The target was a Ni/Fe hydrogenase from the Bacteroidota/Chlorobiota group.

Target sequence: MKNLNHKTTRIFGIGNSARQDDGLGWAFLDEIQRKGIFKGELHYCYQLNIEDAELVADAEKVIFADAYASDLSEGYKIEECKTNGEISYTTHALSPEAILALCENVYGKKPEAYVLKIKGFEWELSEGLTESAKQNLSGALEKVSEFL

Starting minibinder sequence: SRARARRRARALRRAANLARYIERVEGLHPRNVQEILDMLRGTAPSGEVLTPEEAAEALEELNEAFAWYMQQLARLMRHILSQ

In silico complex, binder last:
């Protein structure tokens, strides 16, 4: 996870700011933009669309930032994203892994990709992150900033 | 123009790649059906067991998921060819 701050890096913030901590992916992008030092592209989305495989394939490095409902020992986790050979379709959603499989098999590209999970706590139809989610967001921002 | 011709050739190559990928997609492989059948029979490696009604529901969900993913791949094909 080296040098993520250049024009060929794309960060996708996934979520819904109208649902409390489901806004963590978008809040992560807002903070990156506010710092003003990131040179790449920021992409806000509710969910990954299959056409995003083209955008991901055209990047050298990609980060998928999203809220995570289960426990994380540090309140966030960033890890390398790789395609796996078998993808469940029972959720009716495209995973980062599915997008990467399309990048390789359709576009012939293997961008360096990461998933950033940020632990959230409340998911009601209301705007605003919980205080605990804000703390986890701050930890994630500090960690990713080491590589920007 | 030459740039337009190169763009079209790239799009057609990507469409051909997508067609080959669709043939290979493991989610279209009958293995998922076999898992449901193994659970119904009580022989799944996971030890998971399904009643006949649960197995029928799982097969319906699997069919819906396949249909959804095929729609996504068709959407991608149209996107590629509109380039």
């Amino acid at each position: 996870m080296k040098n993520l701050n250049h024009k060929t890096t794309r960060i996708f913030g996934i979520g819904n700011s109208a649902r409390q901590d489901d806004g963590l992916g978008w809040a992560f992008l807002d903070e990156i933009q506010r710092k003003g030092i990131f040179k790449g592209e920021l992409h806000y989305c509710y969910q990954l669309n299959i056409e995003d495989a083209e955008l991901v394939a055209d990047a050298e490095k990609v980060i998928f930032a999203d809220a995570y409902a289960s426990d994380l020992s540090e309140g966030y986790k960033i890890e390398e994203c790789k395609t796996n050979g078998e993808i469940s379709y029972t959720t009716h959603a495209l995973s980062p892994e599915a997008i990467l499989a399309l990048c390789e098999n359709v576009y012939g590209k293997k961008p360096e990709a990461y998933v950033l999970k940020i632990k959230g706590f409340e998911w009601e139809l209301s705007e605003g992150l919980t205080e605990s989610a804000k703390q986890n967001l701050s930890g994630a921002l500090e960690k990713v900033s080491e590589f920007l | 123009s030459r740039a337009r011709a190169r763009r079209r050739a790239r799009a057609l190559r990507r469409a051909a790649n997508l067609a080959r990928y669709i043939e290979r997609v493991e989610g279209l492989h009958p293995r998922n059906v076999q898992e449901i059948l193994d659970m119904l029979r009580g022989t799944a490696p996971s030890g998971e067991v399904l009643t006949p009604e649960e197995a029928a529901e799982a097969l319906e969900e699997l069919n819906e998921a396949f249909a959804w993913y095929m729609q996504q791949l068709a959407r991608l094909m149209r996107h590629i060819l509109s380039q």

All structures and binding effects described here were predicted by computation, and none was measured experimentally.

The first mutant, R14Y, ranked far worse than the starting design. Arg14, in the binder's first helix, had rested against target Tyr107. With tyrosine in its place the complex could not be modelled reliably, so the cause remained unclear. The starting design stayed on as the incumbent, the best design so far.

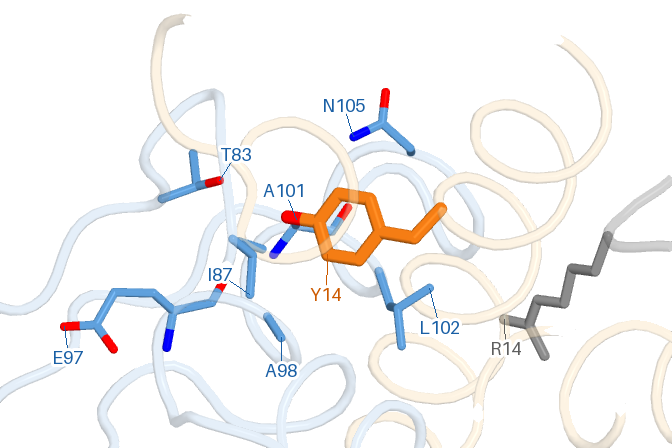
R14Y overlaid on the earlier pose near target Ile87, Leu102 and Asn105, with the old side chain gray, the new one orange and target residues blue. Throughout, dashed lines are the polar contacts of just the one model drawn; only those that persist from model to model count as bonds in the text.

N17L also lowered predicted affinity sharply. Binder Asn17, a turn further along the helix, had touched target Val106 and hydrogen-bonded to its backbone. Leucine is similar in size but its side chain cannot form that bond, which may explain why no dependable binding mode emerged.

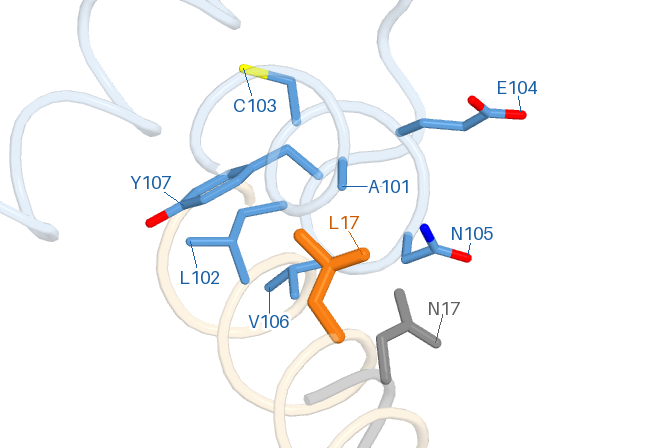
N17L overlaid on the earlier pose beside target Asn105, Val106 and Tyr107.

With Y69F, in the binder's second helix, predicted binding was much stronger. Phe69 lay against target loop residues Tyr89 and Leu94, as Tyr69 had. New contacts appeared on the first helix, where Tyr21 reached target Ile87 and His29 both touched and hydrogen-bonded to Tyr89. Removing a hydroxyl from a largely nonpolar setting probably let the binder settle more closely against the loop. This mutant became the incumbent.

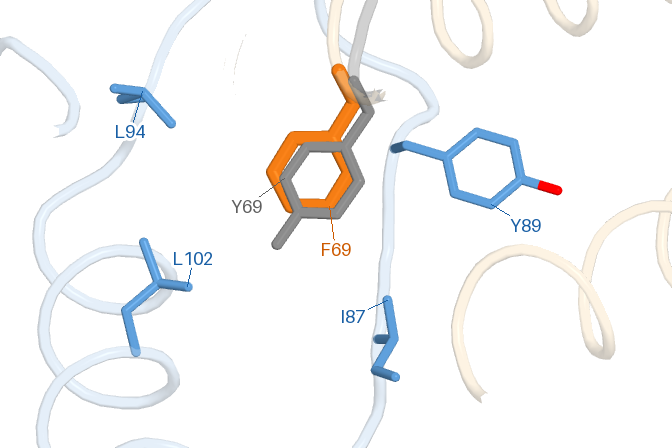
Y69F among target Ile87, Tyr89, Leu94 and Leu102.

R14Y, repeated on the Phe69 background, ranked far below the incumbent. The arginine had still been in contact with target Tyr107, and the tyrosine mutant again lacked a trustworthy pose. The improvement at the loop was not enough to accommodate this replacement.

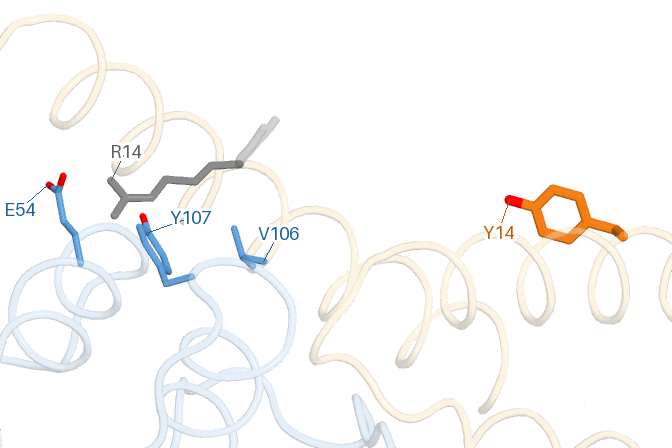
R14Y superimposed on the earlier pose near target Glu54, Val106 and Tyr107.

H79F caused a large decrease in predicted affinity. His79, near the end of the binder's second helix, had leaned on target Glu51 and hydrogen-bonded to Glu54. Phenylalanine retains a ring but cannot make that bond, although the mutant's placement was too uncertain to show whether this loss was responsible.

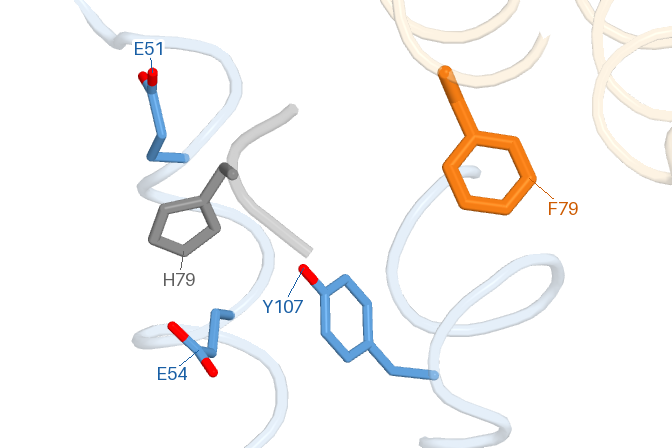
H79F overlaid on the earlier pose near target Glu51, Glu54 and Tyr107.

Predicted binding was much weaker with W68F. Trp68, on the binder's second helix, had covered target His92, Ala93 and Leu94, and Phe68 kept these contacts while also touching Thr91. The losses lay elsewhere: binder His29 parted from target Tyr89, and Asn32 lost its hydrogen bond to the same residue. The larger indole ring may have held the binder in the position those interactions required.

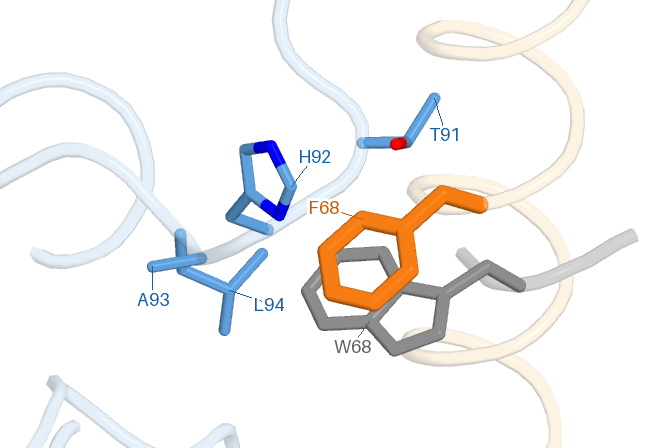
W68F against target Thr91, His92, Ala93 and Leu94.

The R75Q mutant ranked far worse. Arg75, on the binder's second helix, had lain along target Ile50 and Glu51 and formed a salt bridge with the latter. Glutamine is shorter and neutral, and the loss of that charge pair plausibly explains why the binder could no longer be placed with confidence.

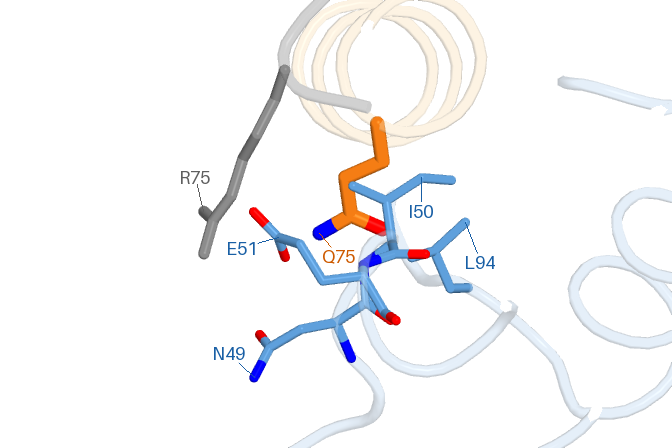
R75Q superimposed on the earlier pose near target Ile50, Glu51 and Leu94.

Q72W brought a steep fall in predicted affinity. In the incumbent, Gln72 of the second helix only grazed target Ile50 and Leu94. Such light contact need not mean that there is room for tryptophan, and crowding was a possible cause, but no reliable structure was available to confirm it.

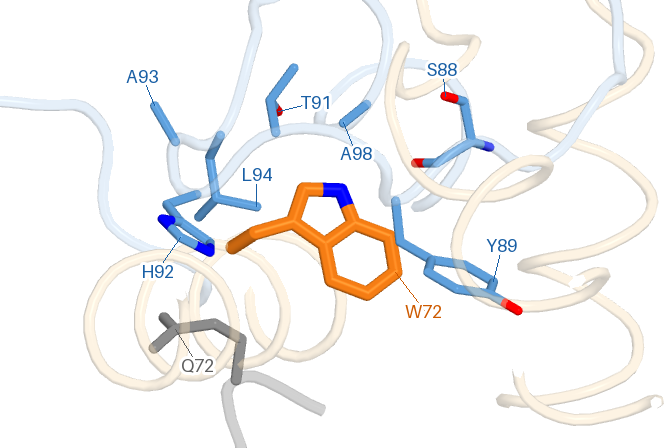
Q72W overlaid on the earlier pose near target Tyr89, His92 and Leu94.

Together, R14Y, M39Q and H79F ranked far worse than the incumbent. The mutant replaced the binder's arginine beside target Tyr107 and its histidine beside Glu51 and Glu54, while Met39, in the first helix, had no persistent target contact. The modelled complex was ambiguous, and the effect of M39Q could not be separated from the others.

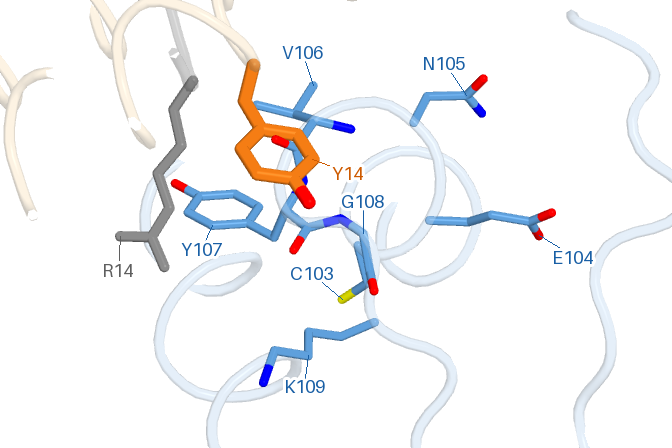
R14Y from this mutant, overlaid on the earlier pose near target Asn105, Val106 and Tyr107.

The combination of L18M, L28Y and A65K made predicted binding much weaker. On the binder's first helix, Leu18 had contacted target Val106 and Leu28 had contacted Ile87; on the second, Ala65 had sat against Tyr89 and Thr90. Extra bulk or charge beside the loop may have disturbed the fit, but without a settled pose no single replacement could be blamed.

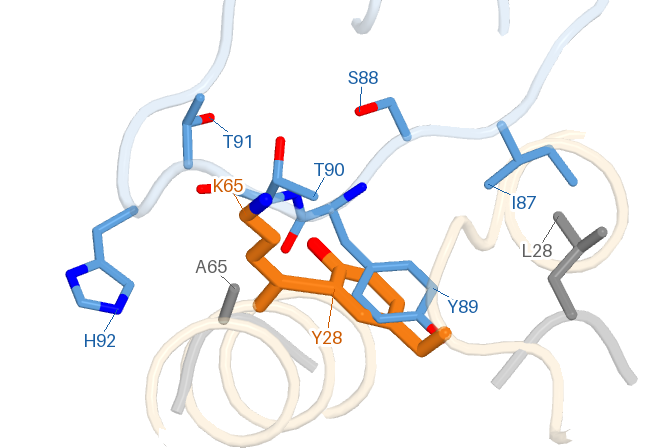
A65K and L28Y superimposed on the earlier pose along target Ile87, Tyr89 and Thr90.

Predicted affinity dropped greatly when R14F, R24Y and E64D were combined. Binder Arg14 had touched target Tyr107, Arg24 in the same helix had hydrogen-bonded to Asn105, and Glu64 in the second helix had only brushed His92. Loss of the arginine bond to Asn105 was one candidate explanation, though no dependable complex emerged and R24Y was not tested alone.

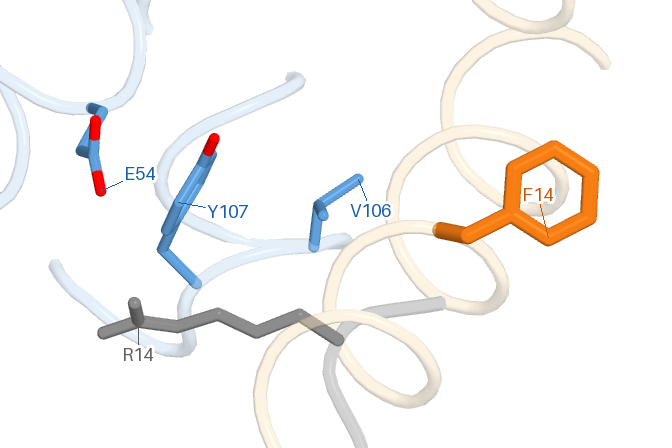
R14F overlaid on the earlier pose near target Glu54, Val106 and Tyr107.

L62Y ranked worse, by a more moderate margin. Leu62, on the binder's second helix, had made nonpolar contact with target Tyr89, whereas Tyr62 hydrogen-bonded to it. Meanwhile binder His29 lost contact with Tyr89, and the hydrogen bond from Asn32 disappeared too. The new bond apparently came at the expense of a better arrangement around the same target side chain.

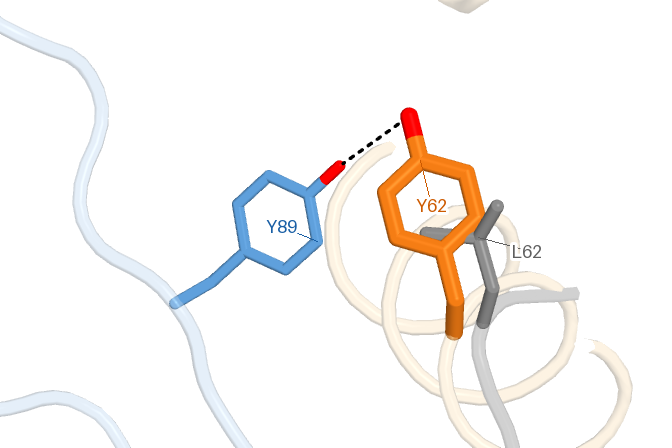
L62Y next to target Tyr89.

A mutant carrying V25I, E64Q and A65V had much weaker predicted binding. Val25, on the binder's first helix, had fitted against target Ile87 and Tyr89, Ala65 against Tyr89 and Thr90, and Glu64 at the fringe of His92. Enlarging two small residues facing the loop could have crowded it, but the uncertain pose left this a conjecture.

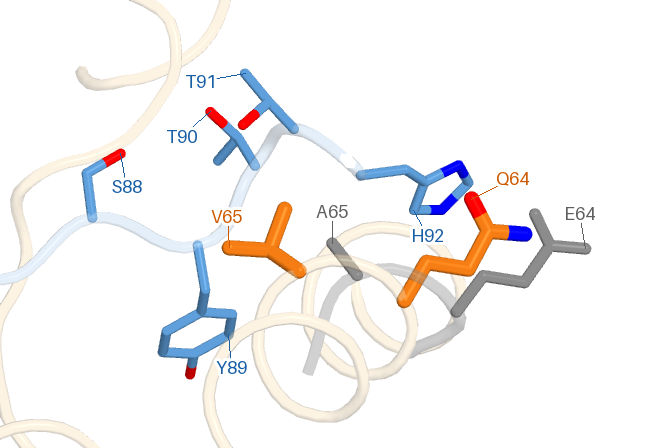
A65V and E64Q overlaid on the earlier pose near target Tyr89, Thr90 and His92.

V25R, E64K and L76Y jointly produced a large decrease in predicted affinity, and no reliable placement. Arginine put a long, charged side chain where binder Val25 had met target Ile87 and Tyr89, and lysine reversed the charge near His92. Tyrosine enlarged Leu76, a second-helix residue that had touched target Ile50 and Leu102. Either nonpolar site might have suffered.

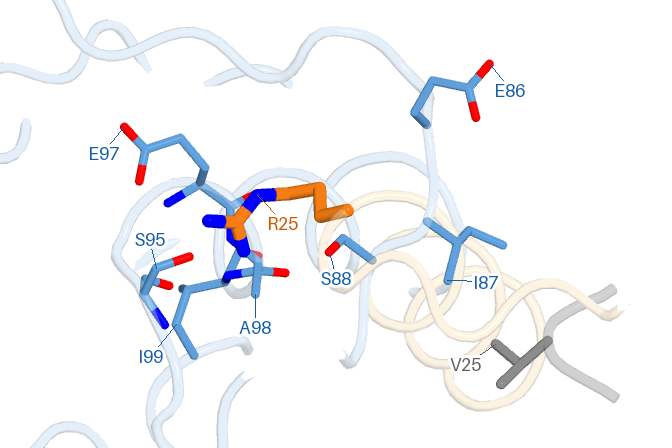
V25R superimposed on the earlier pose near target Glu86, Ile87 and Ser88.

V25T on its own ranked far worse. Threonine has nearly the shape of valine but exchanges a methyl group for a hydroxyl. Although the resulting complex was poorly defined, the outcome suggested that target Ile87 and Tyr89 preferred a nonpolar neighbour. Taken with the isoleucine and arginine mutants, it was consistent with both size and polarity mattering here.

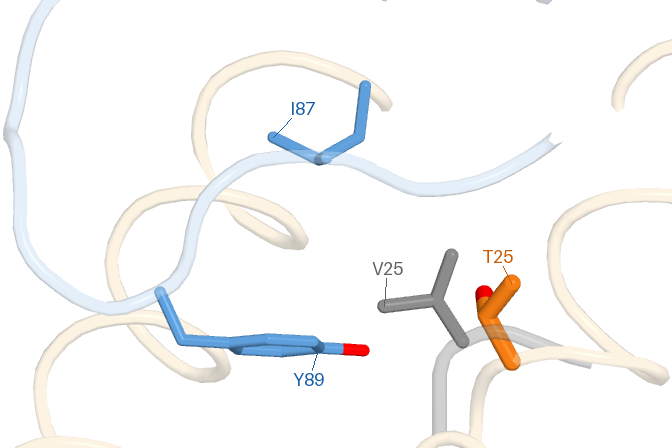
V25T beside target Ile87 and Tyr89.

When R14Y, G27E and H79F were introduced together, predicted affinity increased. Binder Tyr14 kept the contact with target Tyr107 and added Val106, while Phe79 lay against Glu51 and Glu54 without the histidine's hydrogen bond. Position 27, in the first helix, made no lasting target contact as either glycine or glutamate.

The aromatic replacements had ranked far worse singly and alongside M39Q, and the contacts did not explain the reversal. Glutamate favors helices more than glycine does and may have steadied the binder, but G27E was never tested alone. The gain therefore belonged to the combination, which became the incumbent.

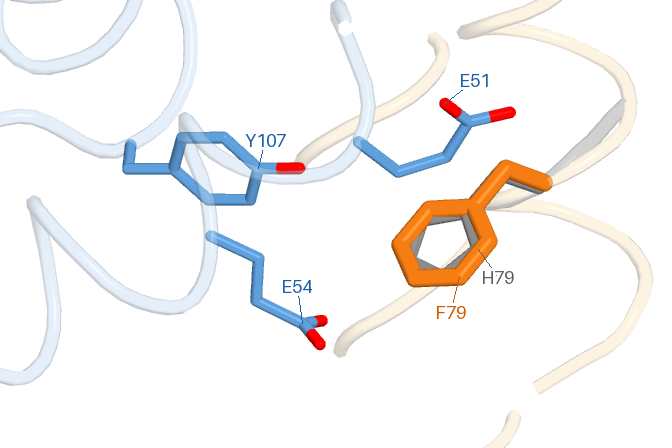
H79F from this mutant, near target Glu51, Glu54 and Tyr107.

F79S, made in the new incumbent, left predicted binding much weaker and the pose in doubt. Serine is too short to cover target Glu51 and Glu54 as binder Phe79 had. Since histidine and phenylalanine had each served in a suitable background, a ring spanning these side chains seemed more useful than a hydroxyl.

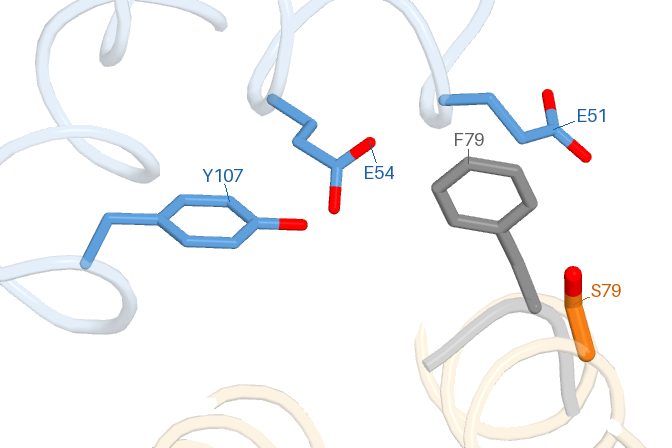
F79S overlaid on the earlier pose near target Glu51, Glu54 and Tyr107.

The best design overall carried R14Y, G27E, Y69F and H79F. It ranked far better than the starting design, and its interface was predicted with confidence.

Final sequence: SRARARRRARALRYAANLARYIERVEELHPRNVQEILDMLRGTAPSGEVLTPEEAAEALEELNEAFAWFMQQLARLMRFILSQ

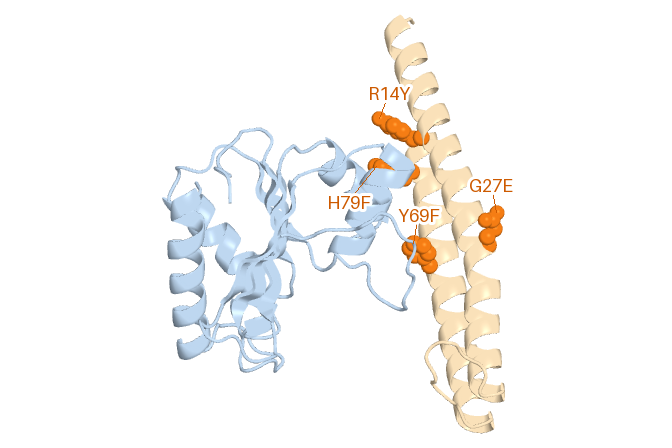
The final complex, with the target pale blue, the binder pale orange and side chains that differ from the start shown as orange spheres.

The predictions favored a binder that fitted closely around the target loop from Ile87 to Leu94. This meant phenylalanine at binder position 69, tryptophan at 68, valine at 25 and leucine at 62, with His29 and Asn32 hydrogen-bonding to Tyr89. Ala65 and Leu28 completed this surface, though they were changed only in combinations.

On the target's helices, the predictions favored Asn17 bonding to the Val106 backbone and Arg75 pairing with Glu51. Leu18, Tyr21, Arg24 and Leu76 supplied further contacts that were not tested individually. Tyr14 and Phe79 were favored only together with Glu27. The changes to avoid were added hydroxyls at positions 25, 62 and 69, tryptophan at 72, smaller side chains at 68 and 79, and loss of the hydrogen bond at 17 or the positive charge at 75.